# Tuning a nanobody against a bacterial DUF2185 protein

The target was a bacterial DUF2185 domain-containing protein: MLRRVTKLNSERRKDDSWPFRDPPEVAVFISKKILSGEEWIYCVTHDADDGAWQFHPASGFISEDDVSIVSLRTVYQLDPSIESLVDLPLGHMAWRETQRNSWEIQKNET

The starting nanobody, numbered sequentially along its chain, was: DVQLVESGGGVVQPGGSLRLSCVASGYISFINYVGWYRQAPGKEREKVAHIRTFLNIKYADSAKGRFTISRDESKNTVYLQMNSLRPEDTAAYYCRARQPPPGEDYWGQGTLVTVSS

Computed backbone of the complex, before any changes:
Amino acid sequence: MLRRVTKLNSERRKDDSWPFRDPPEVAVFISKKILSGEEWIYCVTHDADDGAWQFHPASGFISEDDVSIVSLRTVYQLDPSIESLVDLPLGHMAWRETQRNSWEIQKNET
Amino acid sequence: DVQLVESGGGVVQPGGSLRLSCVASGYISFINYVGWYRQAPGKEREKVAHIRTFLNIKYADSAKGRFTISRDESKNTVYLQMNSLRPEDTAAYYCRARQPPPGEDYWGQGTLVTVSS
Repeated sequence: MLRRVTKLNSERRKDDSWPFRDPPEVAVFISKKILSGEEWIYCVTHDADDGAWQFHPASGFISEDDVSIVSLRTVYQLDPSIESLVDLPLGHMAWRETQRNSWEIQKNET
Repeated sequence: DVQLVESGGGVVQPGGSLRLSCVASGYISFINYVGWYRQAPGKEREKVAHIRTFLNIKYADSAKGRFTISRDESKNTVYLQMNSLRPEDTAAYYCRARQPPPGEDYWGQGTLVTVSS
């Protein structure tokens, strides 16, 4: 995908085009299976308790050994479709039936 | 649909321990909430503990320090370890789960815990 040309042309730094309010360096939780490419991002939570972002596959329960901590930038580079979730409120989650579907958003019950 | 089956209830003396199990089966995509609830005779159902996504565990005040929720992902099972049991813990205990797509809560049939001297 070719970005639109600007007068100055140089590729914008990722920080300059960063879509989230959270800094790119913020630590987030993600499944190792998503990082390896074995699975795709099925469900995203934005936790009310601590503001954490979590990225999960459709894999039933998640084991502690399946979880990695990475930067939000890493997840964005892996799957830019999460840009649609920049306004996902605290205490909410987003899920989708397939990787091509639009996100469905709902409040996470406490 | 997800099916939940609780087990591990029984009769125990005050100060005793029991471990309840909730086994999930059926169509499982991503269970993002499991809670333990209880209902004593003549009382409303109340939450005891829940486990959500990674690192999100909460307990009712009545359970703190005595009960521990945990899970074994390889068995699609959530546990409630109940220690230092008291007569007021006597109740039917129910497991509740949620998963995307959002919809109905899934409930088990319950397991009975009786704490009597």

Every structure and outcome here came from computational prediction, and none was measured in an experiment.

## CDR1 and the surface around target Tyr42

The first candidate combined F30V in CDR1 with P102L in CDR3. Binder Phe30 had rested against target Tyr42, Cys43, His56 and Ile62, and binder Pro102 against target Trp95 and Gln106. The pair was predicted to be damaging, so the starting design remained the template, the best design so far. No reliable pose emerged, though valine may have been too short to replace the ring.

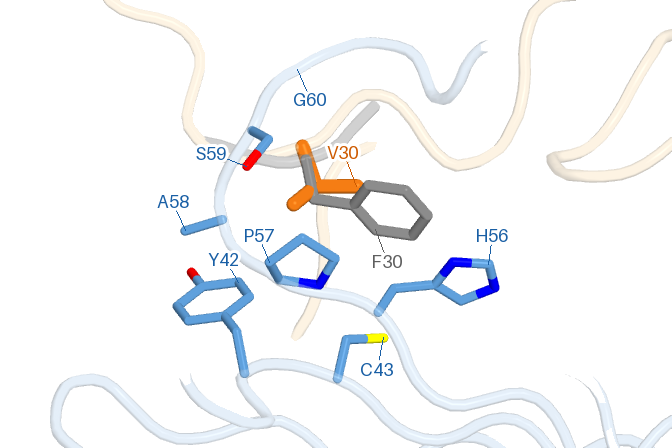
F30V is overlaid on the earlier pose near target Tyr42, Cys43 and His56, with the old side chain gray, the new one orange and target residues blue. Each close-up shows one of several predicted models, with close polar atoms joined by dashes; some don't hold up in repeat predictions, and the text doesn't count them.

The next candidate changed the same two contacts with F30Q and P102L. It too was predicted to be damaging and could not be placed with confidence. Polar glutamine may suit that largely nonpolar patch poorly, but the shared P102L could also explain both results.

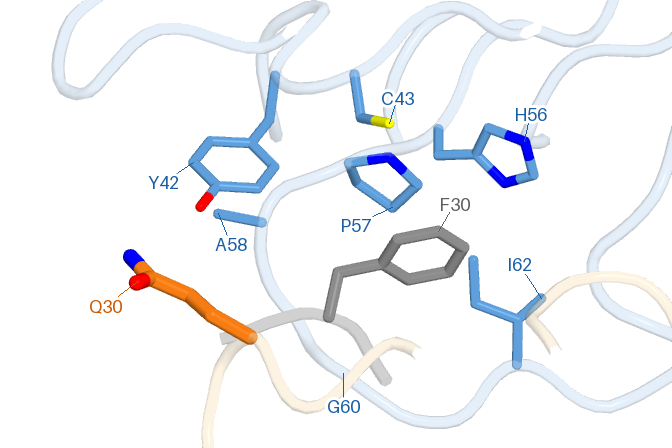
F30Q is shown with target Tyr42, Cys43, His56 and Ile62.

S29L and F30L altered the binder's Phe30 site and its neighbour Ser29, which had hydrogen-bonded to target Tyr42 and paired its backbone with target Ser59 and Gly60. The two leucines were predicted to be damaging. The pose was uncertain, but hydrophobicity alone did not seem to replace a hydroxyl and an aromatic ring.

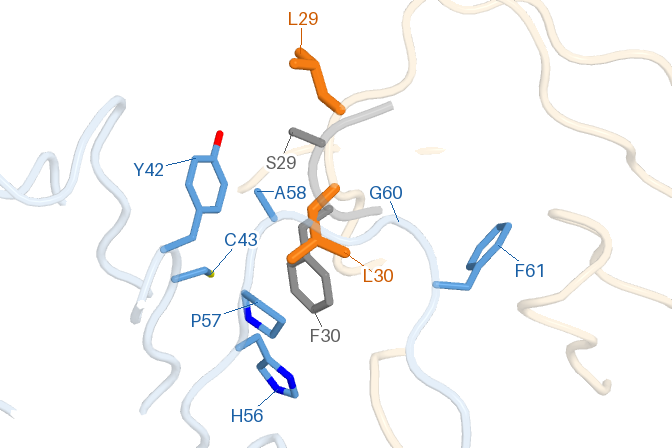
S29L and F30L are overlaid on the earlier pose beside target Tyr42, His56 and Gly60.

## CDR2 and its CDR1 neighbours

S29Q replaced that serine again, alongside F54H. Binder Phe54 had lain against target Phe29, Glu64 and Val67, with its backbone bonded to target Gln54. The predicted effect was damaging. No dependable pose was available, although a smaller, more polar ring at position 54 could have weakened the packing.

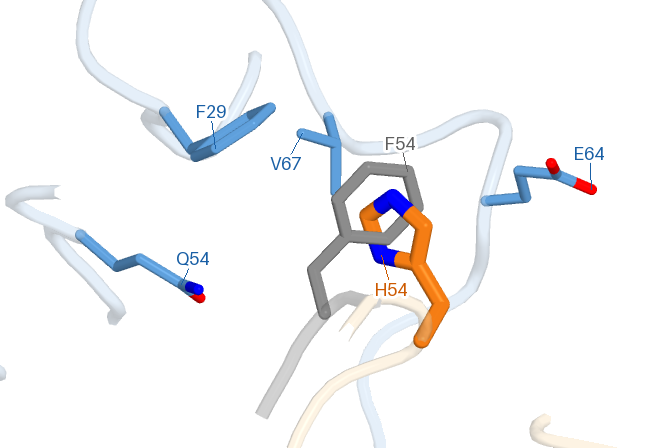
F54H is overlaid on the earlier pose among target Phe29, Gln54, Glu64 and Val67.

Y33H and K58R changed binder Tyr33, which grazed target Glu109, and binder Lys58, which formed a salt bridge with target Asp49. This candidate was predicted to be damaging. Arginine preserved the charge, and without a trustworthy pose the loss went unexplained.

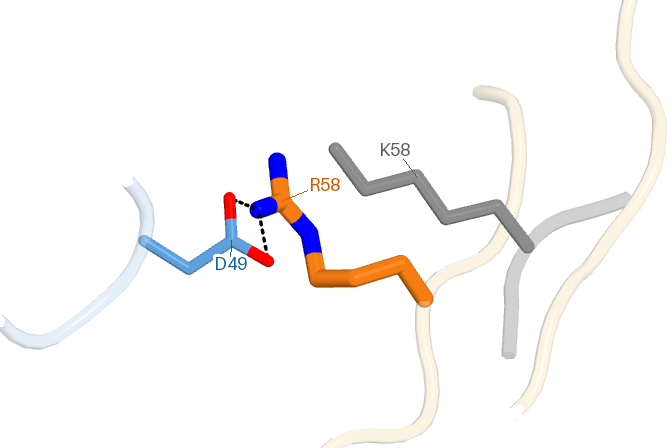
K58R is shown beside target Asp49.

S29R came with N56H. Binder Ser29 had bonded to target Tyr42, Ser59 and Gly60, and binder Asn56 to target Asp49. The combination was predicted to be advantageous and became the template. Binder Arg29 traded the serine's contacts for a salt bridge with target Glu97, while binder His56 hydrogen-bonded to target Gln54. Binder Ile31 also gained backbone bonds to target Gly60 and Ile62. Reaching an acidic residue with a long, positive side chain plausibly helped, though neither mutation was tested alone.

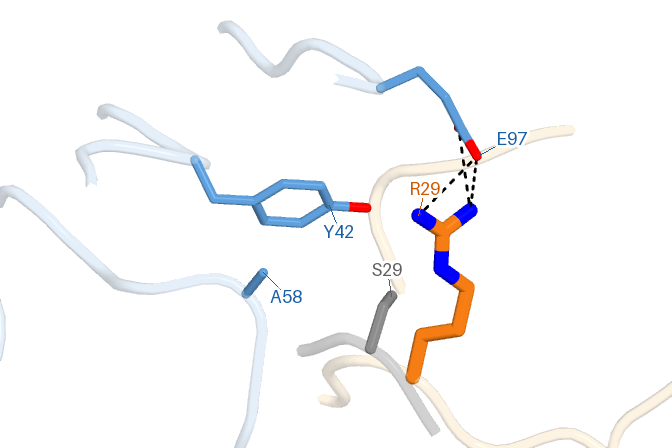
S29R is shown with target Tyr42, Ala58 and Glu97.

On this template, N32K was paired with F54L. Binder Asn32 had only brushed target Thr45, Ile62 and Met93, whereas binder Phe54 sat against target Phe29, Gln54, His56 and Val67 and shared a backbone bond with target Ser63. The mutations were predicted to be damaging, leaving the pose unresolved. Leucine may have covered too little of the surface that the ring had occupied.

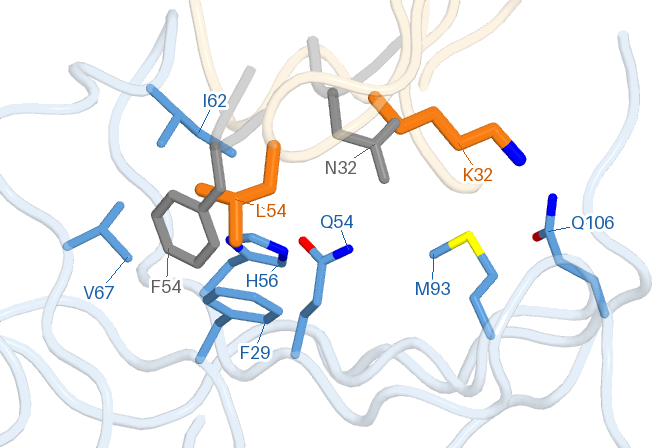
F54L and N32K are shown with target Phe29, His56, Val67 and Met93.

N32R revisited that lightly engaged asparagine, together with I51R at a binder residue that leaned on target Ile62. The pair was predicted to be tolerated, with no net gain, and was not kept. Binder Arg32 met target Met93 and hydrogen-bonded to target Asn108, and binder Arg51 formed a salt bridge with target Glu64. However, binder Ile31 and Val34 lost contacts with target Ile62, which may have cancelled the benefit.

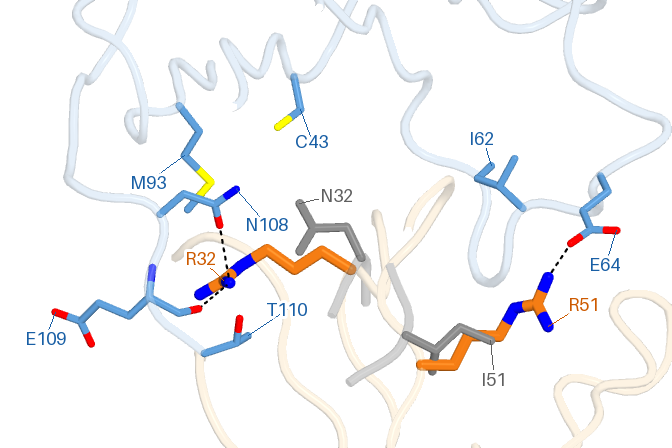
N32R and I51R are shown with target Ile62, Glu64, Met93 and Asn108.

F30G and F54Q removed two binder rings, one from target Tyr42, Cys43, His56 and Gly60, the other from the patch around target Phe29 and Val67. This was predicted to be severely damaging. No credible pose remained, as might be expected after stripping nonpolar bulk from two neighbouring sites.

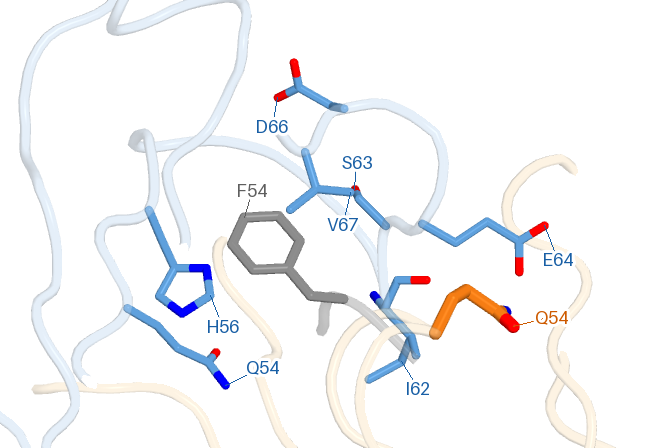
F54Q is overlaid on the earlier pose near target Gln54, His56, Ile62 and Val67.

## Around the target's acidic residues and C-terminal tail

R29G and R52T replaced binder Arg29, the partner of target Glu97, and binder Arg52, which bonded to the backbone of target Glu109. The candidate was predicted to be damaging. Binder Gly29 merely skimmed target Ala58 to Gly60, and binder Thr52 hardly reached target Ile62. Binder Lys47 also lost its salt bridge to target Glu109, so poorer charge pairing was a likely cause.

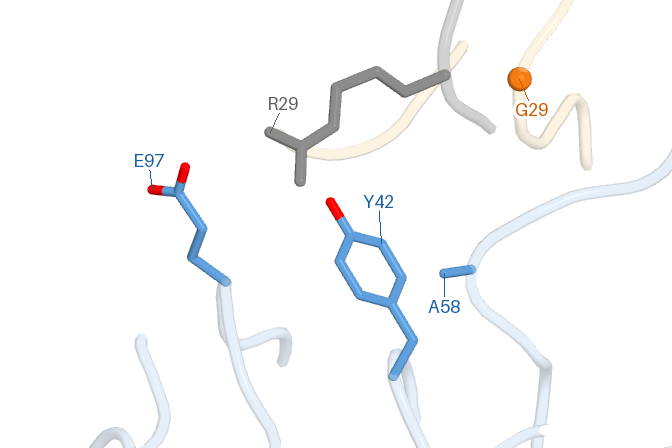
R29G is shown with target Tyr42, Ala58 and Glu97.

H50Y changed a binder histidine at the fringe of target Thr110, while F54S took the ring away from target Phe29, Gln54, His56 and Val67. Together they were predicted to be damaging. The pose was too uncertain to interpret, but the result echoed earlier replacements of binder Phe54.

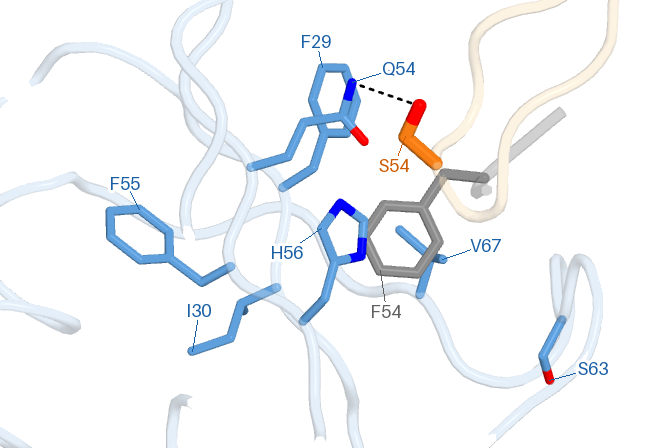
F54S is shown with target Phe29, Gln54, His56 and Val67.

R52K and R96Q altered two binder arginines that held target Glu109, by a bond to its backbone and a salt bridge respectively. The pair was predicted to be tolerated, and the template stood. Binder Lys52 made only glancing contacts and binder Gln96 no steady ones, while binder Pro102 settled against target Met93 and Trp95. Either that packing compensated, or those links to the tail contributed little.

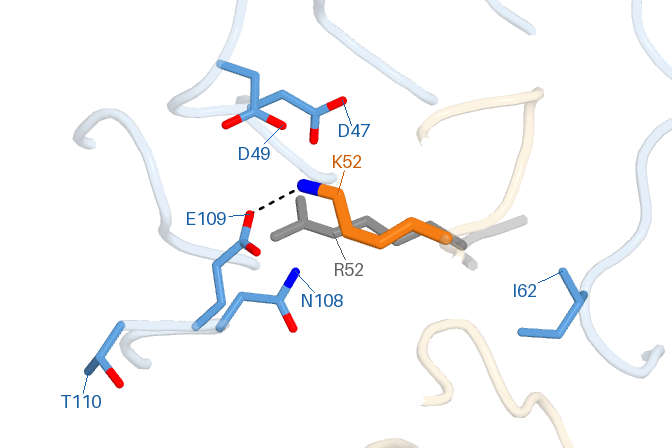
R52K is shown with target Asp47, Asp49, Ile62 and Glu109.

## CDR3 at target Trp95 and CDR2 at target His56

T53G and P100V came next. Binder Thr53 had pressed on target His56, and binder Pro100 on target Cys43, Met93 and Trp95. Predicted to be strongly advantageous, this candidate became the template. Binder Val100 lay against target Tyr42, Met93 and Trp95, with a backbone bond to the tyrosine. Binder Gly53 touched little, but its neighbour Phe54 regained a backbone bond to target Gln54. Glycine may have let CDR2 seat more closely, although its effect could not be separated from the valine's.

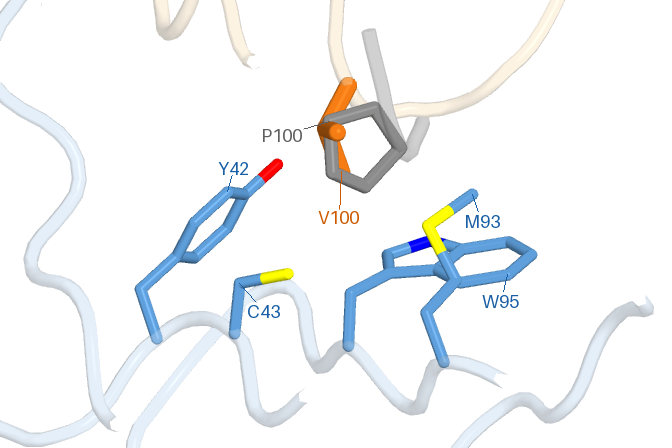
P100V is shown with target Tyr42, Cys43, Met93 and Trp95.

R52K was then combined with P102G. Binder Arg52 now formed a salt bridge with target Asp49, and binder Pro102 contacted target Met93, Trp95 and Gln106. The changes were predicted to be tolerated and were not carried forward. Lysine kept the salt bridge while glycine gave up most of the packing, suggesting that this proline was dispensable.

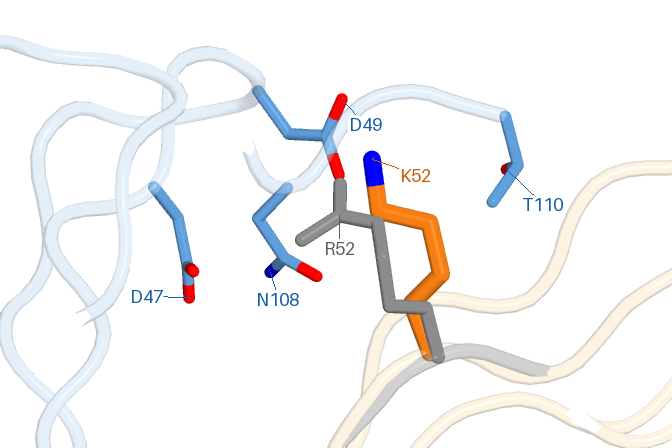
R52K is shown with target Asp47, Asp49, Asn108 and Thr110.

V100P restored proline in place of the valine facing target Tyr42, Met93 and Trp95, while P101A replaced the adjacent binder proline, also on target Trp95. The pair was predicted to be advantageous and gave a new template. Both positions kept their packing partners, and the backbone of binder Pro100 bonded to target Gln106. Binder Tyr33, Lys47 and Arg52 gained contacts with the target's tail, though binder Pro102 lost some packing. Alanine between two prolines may have allowed a better loop shape.

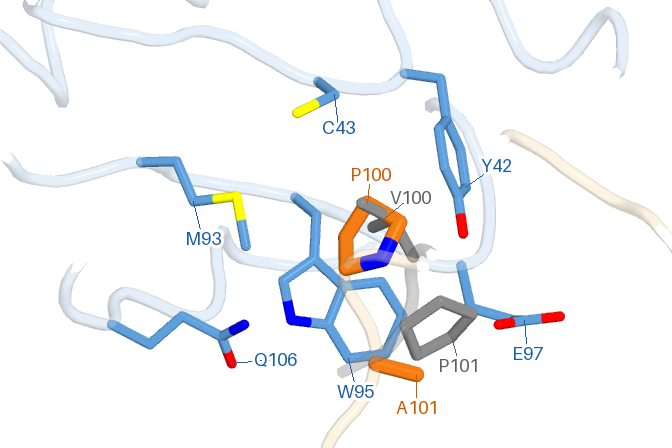
V100P and P101A are shown with target Tyr42, Met93, Trp95 and Gln106.

L55I and R98Y changed binder Leu55, which touched target Phe29, and binder Arg98, which lay along target Glu109 in a salt bridge. The predicted effect was neutral, so the template was retained. Isoleucine kept the same partner, and tyrosine stayed against target Glu109 while hydrogen-bonding to target Gln106. That bond perhaps offset the lost charge pair.

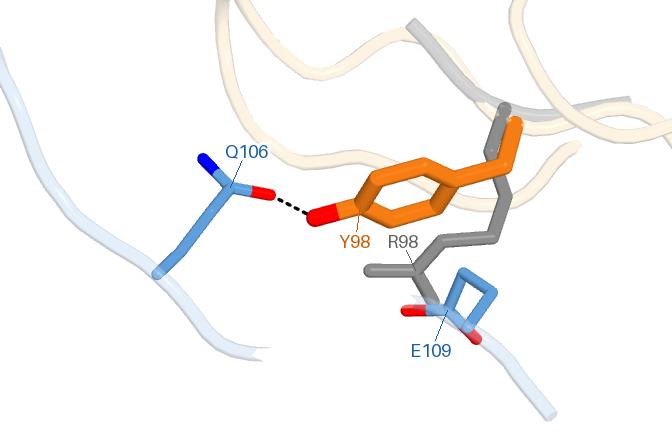
R98Y is shown with target Gln106 and Glu109.

F54M was tried with A101E. Binder Phe54 was by now surrounded by target Phe29, Ile30, Ser31, Gln54, His56, Ile62 and Val67, and binder Ala101 rested on target Trp95. The candidate was predicted to be severely damaging. Methionine retained most of the ring's partners, while binder Glu101 bonded to target Tyr42 but came close to target Glu97. Charge repulsion, the loss of a rigid aromatic surface, or both could have been responsible.

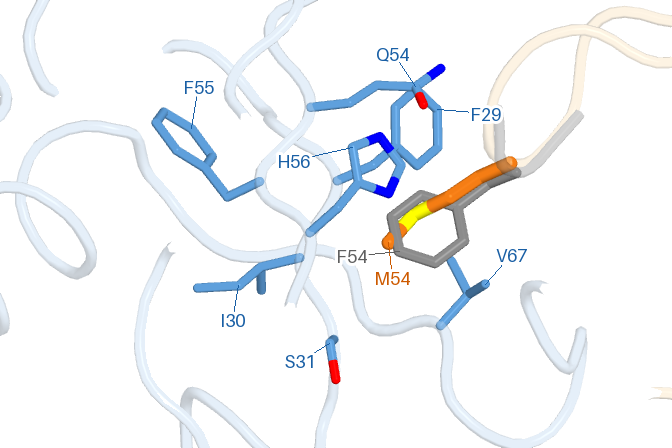
F54M is shown among target Phe29, Ile30, Ser31, Gln54, His56 and Val67.

V34T, at a binder residue just within reach of target Phe61, accompanied F54S in that same pocket. Here too the prediction was of severe damage. Binder Thr34 packed against target Phe61, and binder Ser54 hydrogen-bonded to target Gln54 but kept packing only with target Val67. An added polar bond apparently could not repay a largely emptied pocket.

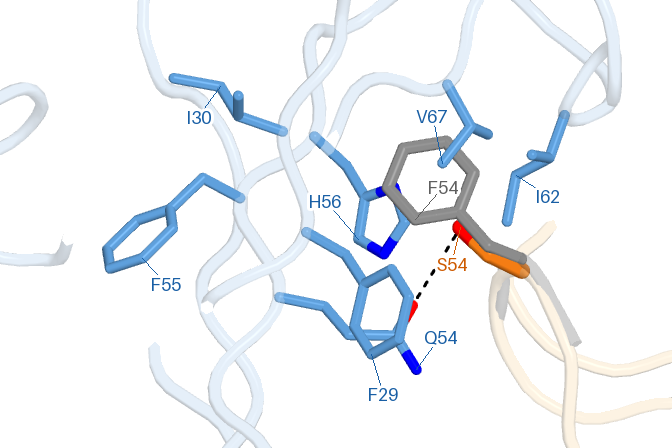
F54S is shown among target Phe29, Gln54, His56, Ile62 and Val67.

N32Y and P100G changed binder Asn32, loosely near target Ile62, Met93 and Asn108, and binder Pro100, seated on target Tyr42, Met93 and Trp95. They were predicted to be damaging. Binder Tyr32 gained packing with target Met93 and Asn108, but binder Gly100 made only faint contact and lacked the backbone bond to target Gln106. Lost packing and a floppier CDR3 probably outweighed the new contacts.

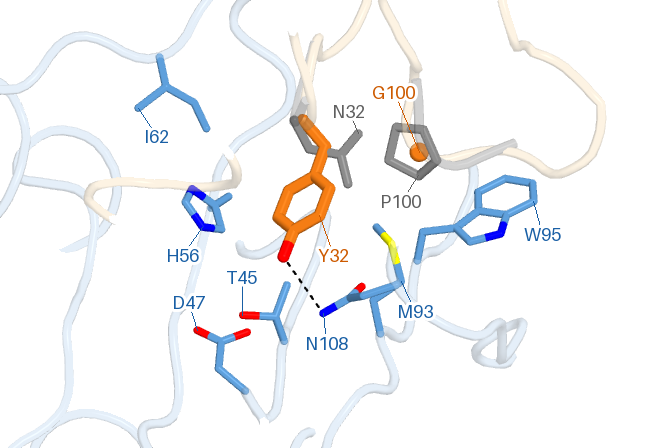
P100G and N32Y are shown with target Ile62, Met93, Trp95 and Asn108.

## The whole interface

The best design carried S29R, T53G, N56H and P101A, a set predicted to be strongly advantageous over the start. Its sequence was: DVQLVESGGGVVQPGGSLRLSCVASGYIRFINYVGWYRQAPGKEREKVAHIRGFLHIKYADSAKGRFTISRDESKNTVYLQMNSLRPEDTAAYYCRARQPAPGEDYWGQGTLVTVSS

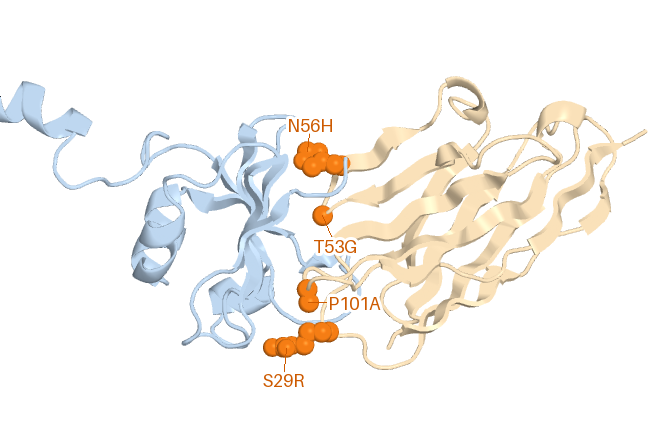
The final complex is shown with the target pale blue, the binder pale orange and side chains that differ from the start as orange spheres.

The final interface was modelled with confidence, and the predictions favored two aromatic anchors: binder Phe30 against target Tyr42, Cys43, His56 and Ile62, and binder Phe54 in the pocket lined by target Phe29, His56 and Val67. Every candidate that replaced either fared worse, although each also carried a second mutation.

Around these anchors, the favored binder had a long, positive Arg29 reaching target Glu97, a minimal Gly53, and a polar His56 beside target Asp47 and Asp49. In CDR3 it placed compact, nonpolar Pro100 and Ala101 against target Trp95. These choices arose in pairs, so their individual worth remained uncertain. There was more latitude at binder positions 55, 96 and 98, and lysine could stand in at 52.

The predictions argued against shrinking either anchor or making it polar, against glycine at binder positions 29 and 100, and against placing an acidic side chain near target Glu97.